Variants of a helical minibinder against a putative pre-16S rRNA nuclease

Target, the putative pre-16S rRNA nuclease from Ferrimicrobium: MRAAGFDPGERRIGMAISVGEASFPLEVIQRVEGWLDRVRQLLEEYGVDVLVVGVPLSLDGGETESTRMARRFIAELSRIVDLPVVEVDERFSSRSVERALTEAGVSMRDQRGRVDDLAAADILQRYLDGLGNA

Starting design, a 66-residue minibinder: SAEIEEMIKELYKNAKRSVKYFVEAMDEAREEGDEEEQASVLKDFSMSLTAIDDNAQAIIRAYERQ

The predicted pose of the binder on its target:
């Protein structure tokens, strides 16, 4: 079984893949024309069986712009592949908190994009760790 | 084993990409004289190195199980 992890952003998508019980950062995909084709190519190349997507909610559990964007990303993926999608709740991750503060104008140390695949690997690792508990 | 070999391959690709990105981002930040960006690029590289170490530990654990 091969899982792919995603940290969807407005400008970039972080992607990771599993090897055994461990997640590995794979690629940061720019949200330019053809980005879905690149995702499809990677899913095919690595033989992915399940999609794991981070869905950030506000700290009080409500939906933010980031939440809606993650849900749109899932919808876009579902149109190009017929694979199961697992959502990972990111409400209390440090990355989700940093993103929420940036949106509120509290922190200027925002995302540069170069570590988005690391974030995707963290999301995927939480899913993989949860399989061991099931 | 094929699993360990694949892990090593992915680790190598990620380490290579992380170094390349760090050099390019640091060069750009220095050219612009942006000291806060230089510090931020260093922090991001540190996070990348931590992730690489985590993956190396996963490889070591996989080897020890075989």
């Amino acid at each position: 079984m091969r899982a792919a992890g995603f940290d969807p952003g407005e400008r970039r998508i972080g992607m990771a893949i599993s090897v055994g019980e461990a997640s590995f950062p794979l690629e940061v995909i720019q949200r330019v024309e053809g980005w879905l084709d690149r995702v499809r190519q990677l899913l095919e190349e690595y033989g992915v069986d399940v999609l794991v997507v981070g869905v950030p909610l506000s700290l009080d559990g409500g939906e933010t712009e980031s939440t809606r964007m993650a849900r749109r990303f899932i919808a876009e993926l579902s149109r190009i592949v017929d694979l199961p999608v697992v959502e990972v709740d990111e409400r209390f991750s440090s990355r989700s908190v940093e993103r929420a503060l940036t949106e509120a104008g509290v922190s200027m140390r925002d995302q540069r994009g170069r570590v988005d695949d690391l974030a995707a690997a963290d999301i995927l690792q939480r899913y993989l760790d949860g399989l061991g508990n099931a | 084993s094929a699993e360990i070999e694949e892990m090593i391959k992915e680790l190598y690709k990620n380490a290579k990409r992380s170094v390349k990105y760090f050099v390019e981002a640091m060069d750009e930040a220095r050219e612009e004289g942006d000291e806060e960006e230089q510090a931020s690029v260093l922090k991001d590289f540190s996070m990348s190195l931590t992730a690489i170490d985590d993956n190396a530990q996963a490889i070591i654990r996989a080897y020890e199980r075989q």

The site has two parts. In one, target strands present the hydrophobic Val19 and Phe24 along with the backbone of Ser23, Pro25 and Leu26, which is hydrogen bonded by binder Asn55, Asn14 and Arg17 respectively. In the other, the target's positively charged loop residues Arg112 and Arg114 lie beside its helical Val115, Asp117 and Leu118. Both binder helices reach both parts. All structures and binding changes here are computational predictions, not experimental observations. Each variant is made from and compared with the working design, the best so far.

1. Introduced into the starting design, K43R is predicted to be a neutral change for binding. Binder Lys43, on helix 2, sits near the like charge of target Arg109. Arginine keeps that charge and finds no stable partner, while binder Ser40 loses its hydrogen bond to target Arg112. The starting sequence remains the working design.

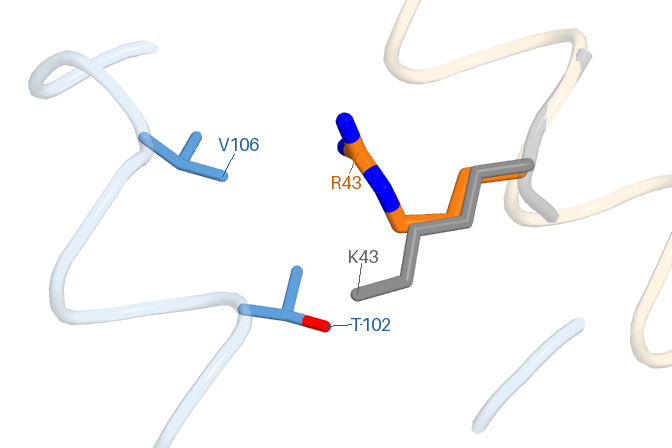
K43R near target Thr102 and Val106, with the old binder overlaid on the new pose, the old side chain gray, the new one orange and target residues blue. In every panel, a dashed line is a polar contact in that particular model; some don't hold up in repeat predictions, and the text doesn't count them.

2. With A58L present, the binder's hold is expected to loosen. Binder Ala58, on helix 2, only grazes target Ala22, and the leucine variant cannot be placed reliably. There may be too little room for a larger side chain. Alanine stays.

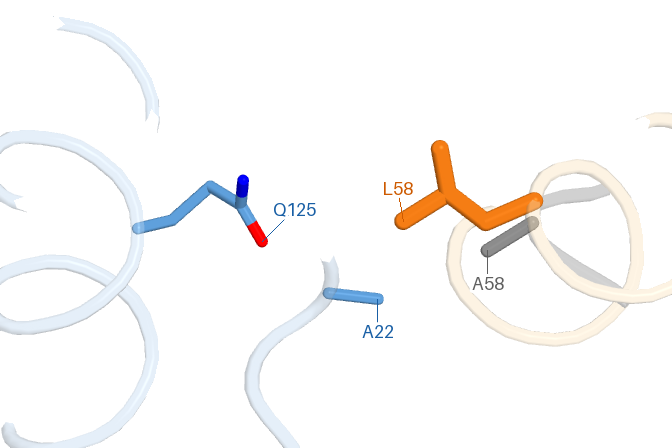
A58L overlaid on the earlier pose, with target Ala22 and Gln125.

3. Under A25D, predicted binding is far better. Binder Ala25, on helix 1, has no lasting contact, whereas aspartate rests against target Arg112 and forms salt bridges with both it and Arg114. Pairing with this basic loop probably outweighs a new close approach between binder Asp44 and target Asp110, both negative. This variant becomes the working design.

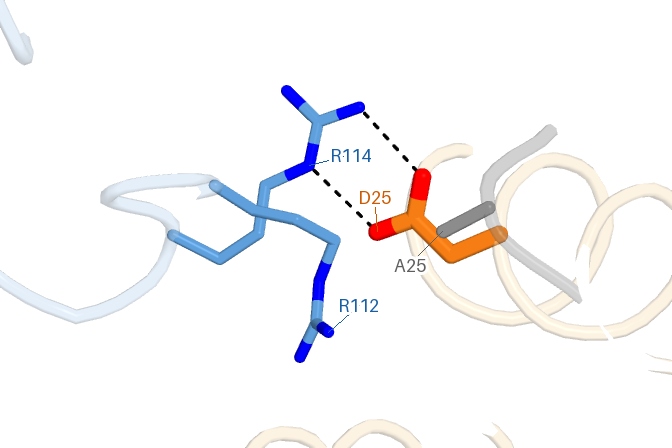
A25D with target Arg112 and Arg114.

4. Applied to the working design, Y21N+D25E is predicted to be highly detrimental. On helix 1, binder Tyr21 lies against target Arg114 and binder Asp25 bridges the two arginines. The variant has no dependable pose. Losing the aromatic ring, lengthening the acid, or both could be responsible, and neither replacement is kept.

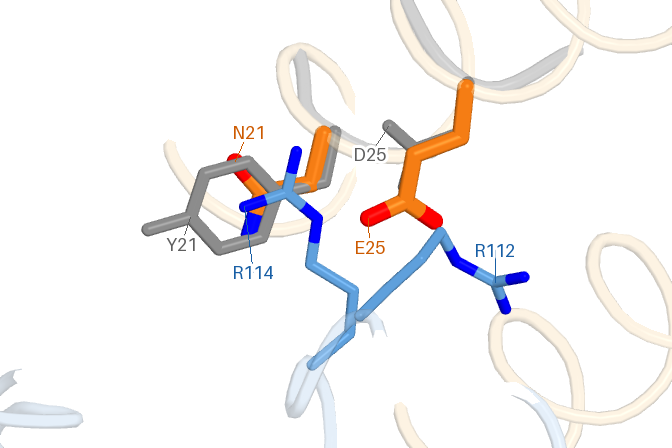
Y21N+D25E overlaid on the earlier pose, with target Arg112 and Arg114.

5. N14D is a large setback for predicted binding. Binder Asn14, on helix 1, touches target Pro25 and hydrogen bonds to its backbone; with aspartate, the binder's placement is uncertain. Aspartate has a similar shape but is charged and lacks the amide's hydrogen bond donor, which may explain the loss. Asparagine stays.

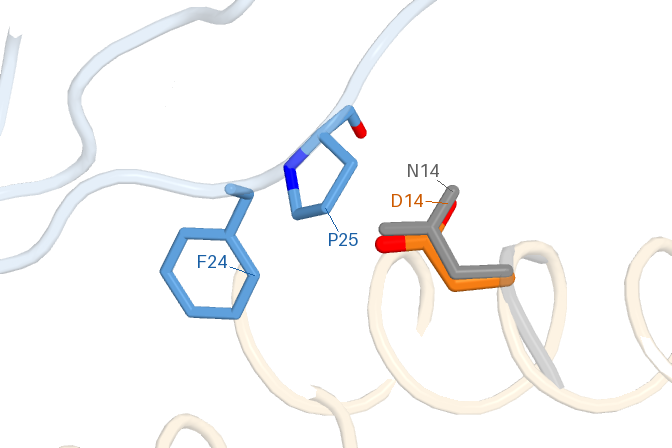
N14D overlaid on the earlier pose, with target Phe24 and Pro25.

6. With R17M, the modelled hold loosens sharply. Binder Arg17, on helix 1, hydrogen bonds to the backbone of target Leu26 and forms a salt bridge with target Asp117. Uncharged methionine replaces neither interaction, and binder Asp44 and Met47 also lose contact with target Val115. Arginine, which seems to help seat both helices, is retained.

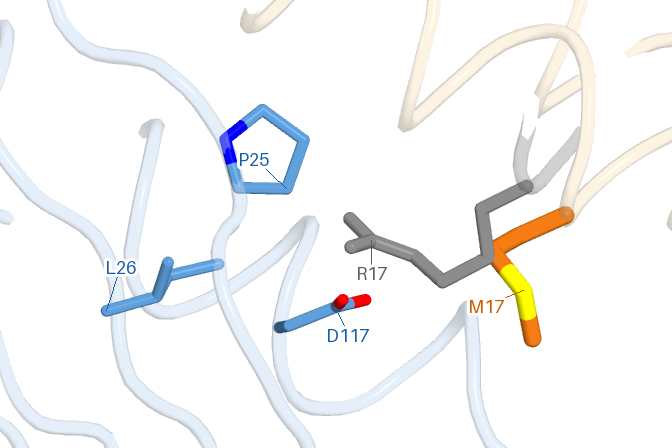
R17M with target Pro25, Leu26 and Asp117.

7. Under E6Y+N14L, computed binding is far worse. On helix 1, position 6 gives up its salt bridge with target Arg2, and the tyrosine lies against target Ile17, Val19 and Tyr46. Binder Leu14 still touches target Pro25 but cannot bond to its backbone. Binder Lys13 and Arg17 also lose their hydrogen bonds, although binder Glu24 gains a salt bridge with target Arg114. The new contacts apparently cannot repay the polar losses. Neither replacement is isolated, and both are dropped.

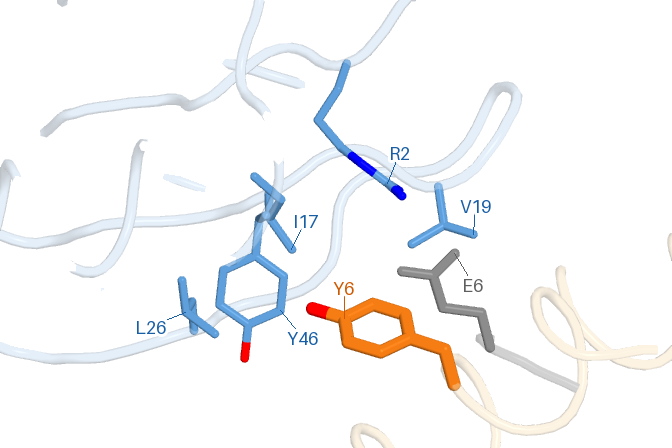
E6Y with target Arg2, Ile17, Val19 and Tyr46.

8. D25A+M47R is predicted to be strongly detrimental, and no reliable pose emerges. D25A removes the acid gained in variant 3, which probably accounts for some of the loss. M47R, on helix 2, puts a charge where methionine meets the hydrophobic target Val115, but its own share is unknown. The working design is unchanged.

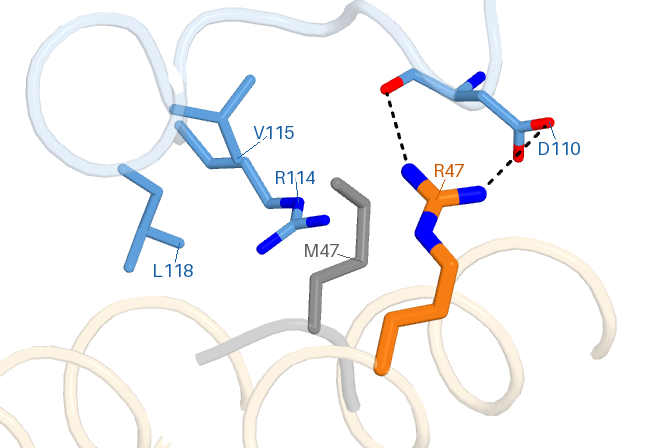
M47R with target Asp110, Arg114, Val115 and Leu118.

9. Introduced into this binder, N55F is a major predicted setback. Binder Asn55, on helix 2, hydrogen bonds to the backbone of target Ser23 and sits against target Phe24. Phenylalanine is bulkier and its ring cannot make that bond, plausibly the reason the binder finds no clear position. The replacement is dropped.

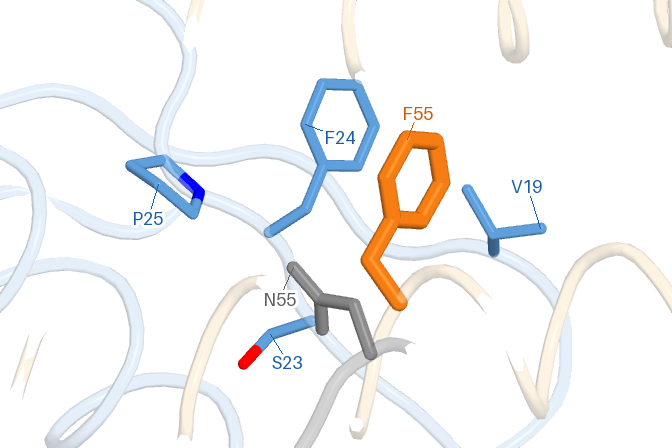
N55F with target Val19, Ser23, Phe24 and Pro25.

10. With K43S present, the binder's grip is expected to hold. Binder Lys43 has no steady partner in the working design, and serine only brushes target Arg109. The close approach of binder Asp44 to target Asp110 disappears without evident benefit. Position 43 appears to contribute little, and lysine stays.

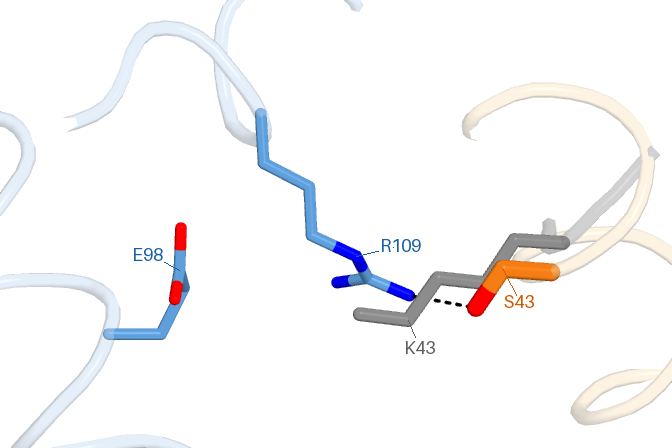
K43S with target Glu98 and Arg109.

11. Under E37Q+D44E, predicted binding is essentially unaffected. Both helix 2 positions lose their salt bridges with target Arg112. Binder Gln37 instead touches target Arg109, while binder Glu44 keeps the contacts with target Arg114 and Val115. These two bridges seem dispensable, perhaps because binder Asp25 still pairs with the loop. The variant is not carried forward.

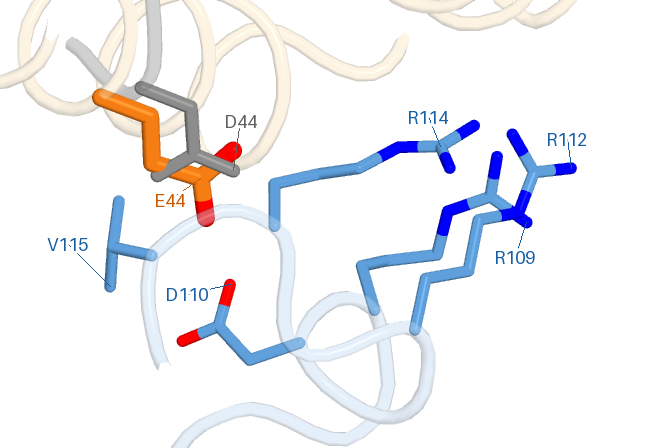
D44E with target Asp110, Arg112, Arg114 and Val115.

12. Applied to this binder, N55Y is predicted to be very detrimental, leaving no trustworthy pose. Tyrosine can hydrogen bond, but its hydroxyl sits at the end of a large ring, probably unable to stand in for the compact amide at target Ser23. Both aromatic replacements fare poorly here, and asparagine stays.

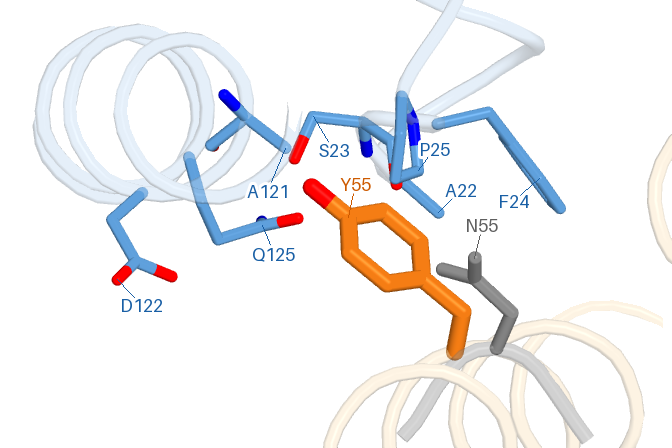
N55Y overlaid on the earlier pose, with target residues including Ser23, Phe24 and Pro25.

13. Y21D is a severe setback for modelled binding. The ring of binder Tyr21 offers a broad surface to target Arg114, and with aspartate the complex cannot be modelled with confidence. An opposite charge near arginine is apparently no substitute for that surface. Tyrosine is retained.

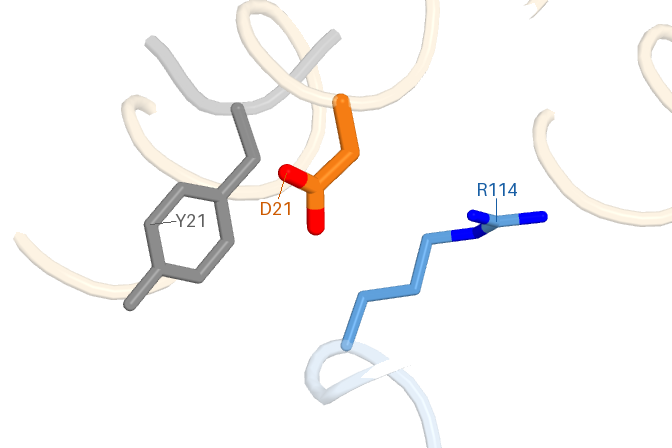
Y21D with target Arg114.

14. With E3M+Y21D, the hold is expected to loosen greatly. Binder Glu3, early in helix 1, touches target Gly20 in the working design, but the variant's placement is unresolved. Y21D is very damaging alone, so this shows only that methionine does not rescue it. Neither is kept.

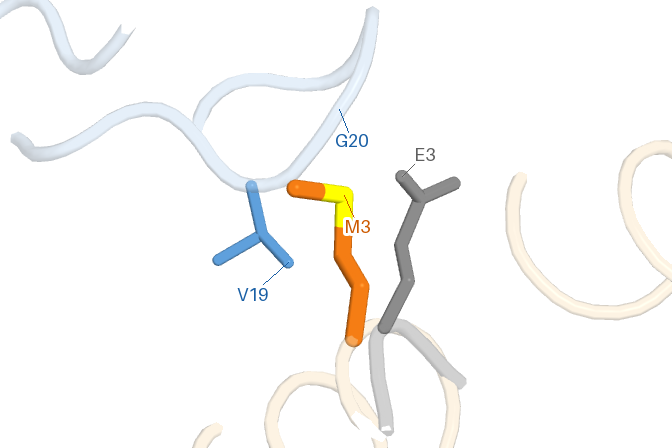
E3M overlaid on the earlier pose, with target Val19 and Gly20.

15. Under A51S, computed binding is about the same. Binder Ala51, on helix 2, just reaches target Leu118, and serine makes fuller contact. Binder Asp25 also settles against target Arg114, while binder Glu3 leaves target Gly20. Either small side chain seems to fit, and alanine stays.

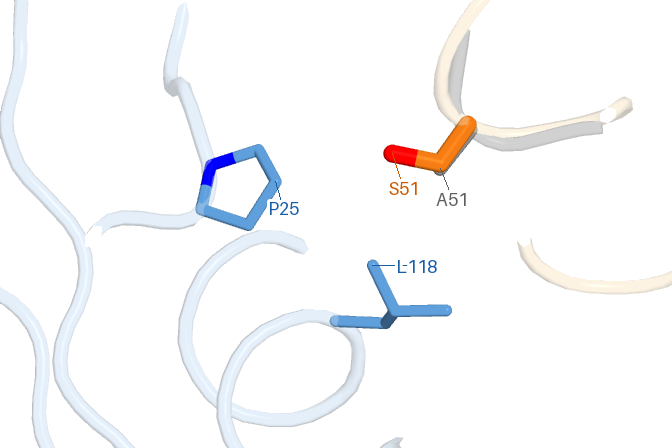
A51S with target Pro25 and Leu118.

16. S48L is predicted to be highly detrimental to binding. Binder Ser48, on helix 2, lightly touches target Leu118. Leucine would match that neighbour chemically, yet the variant has no convincing pose, suggesting that the space is too tight. Serine is retained.

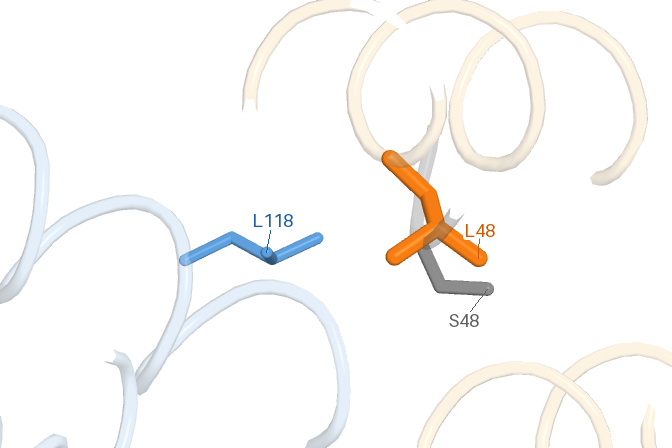
S48L with target Leu118.

17. Introduced into this binder, E10V+S40I is a predicted improvement. On helix 1, valine keeps position 10's contact with target Phe24, while the hydrogen bonds from binder Glu10 and Lys13 to target Tyr46 disappear. On helix 2, position 40 trades hydrogen bonds with target Arg112 for contact with target Arg109. This variant alone cannot show which replacement helps. Both enter the working design.

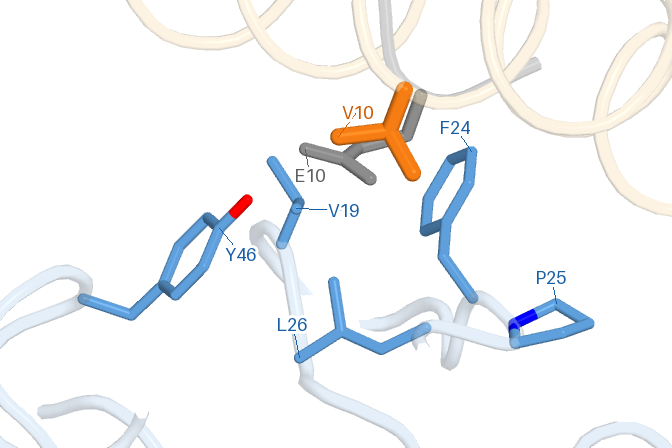
E10V with target Val19, Phe24 and Tyr46.

18. With I40S present, the hold is expected to stay about level. Serine gives up isoleucine's packing against target Arg109 and hydrogen bonds to it and to target Arg112. Binder Asp44 gains a salt bridge with that second arginine as binder Glu28 loses one. Since this reversal changes little, the preceding gain probably comes from E10V, which puts a nonpolar side chain beside target Phe24. The working design keeps Ile40.

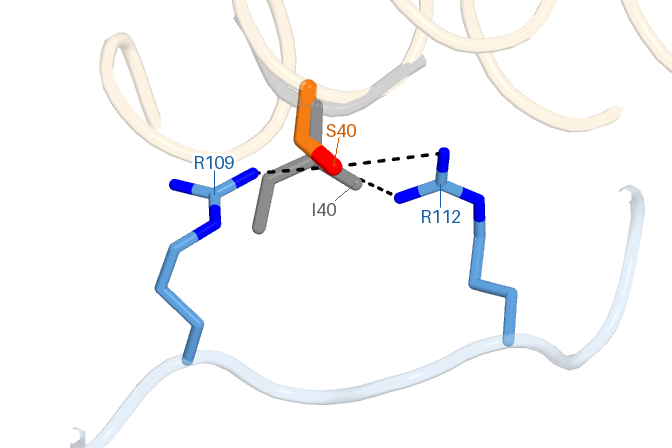
I40S with target Arg109 and Arg112.

19. Under V10L, predicted binding is better. Binder Val10 touches target Phe24, and the longer leucine keeps that contact while also reaching target Ile17. It probably fills this hydrophobic patch on the strands more completely, and it is carried forward.

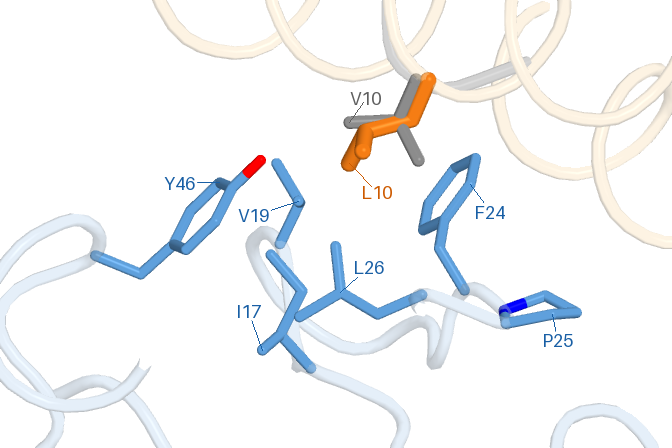
V10L with target Ile17, Val19, Phe24 and Tyr46.

The best design is variant 19, which carries E10L+A25D+S40I relative to the start and is predicted to bind far better, with a confidently modelled interface: SAEIEEMIKLLYKNAKRSVKYFVEDMDEAREEGDEEEQAIVLKDFSMSLTAIDDNAQAIIRAYERQ

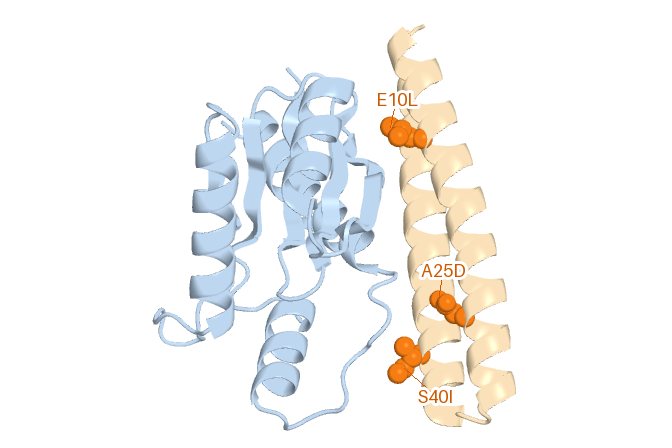
The whole final complex, with the target pale blue, the binder pale orange and the side chains of E10L+A25D+S40I as orange spheres.

Against this target, the predictions favor an aliphatic side chain at binder position 10, with leucine the best tried, to cover target Ile17 and Phe24. They also favor aspartate at position 25 to pair with target Arg112 and Arg114, alongside the ring of binder Tyr21. Binder Asn14, Arg17 and Asn55 are best kept, apparently for their hydrogen bonds to the target's strand backbone and the arginine's salt bridge with target Asp117. Binder positions 40, 43 and 51 tolerate the alternatives tried, as do 37 and 44 when changed together. The predictions argue against leucine's bulk at binder positions 48 and 58, aromatic rings at 55, methionine at 17, and aspartate at 14 or 21.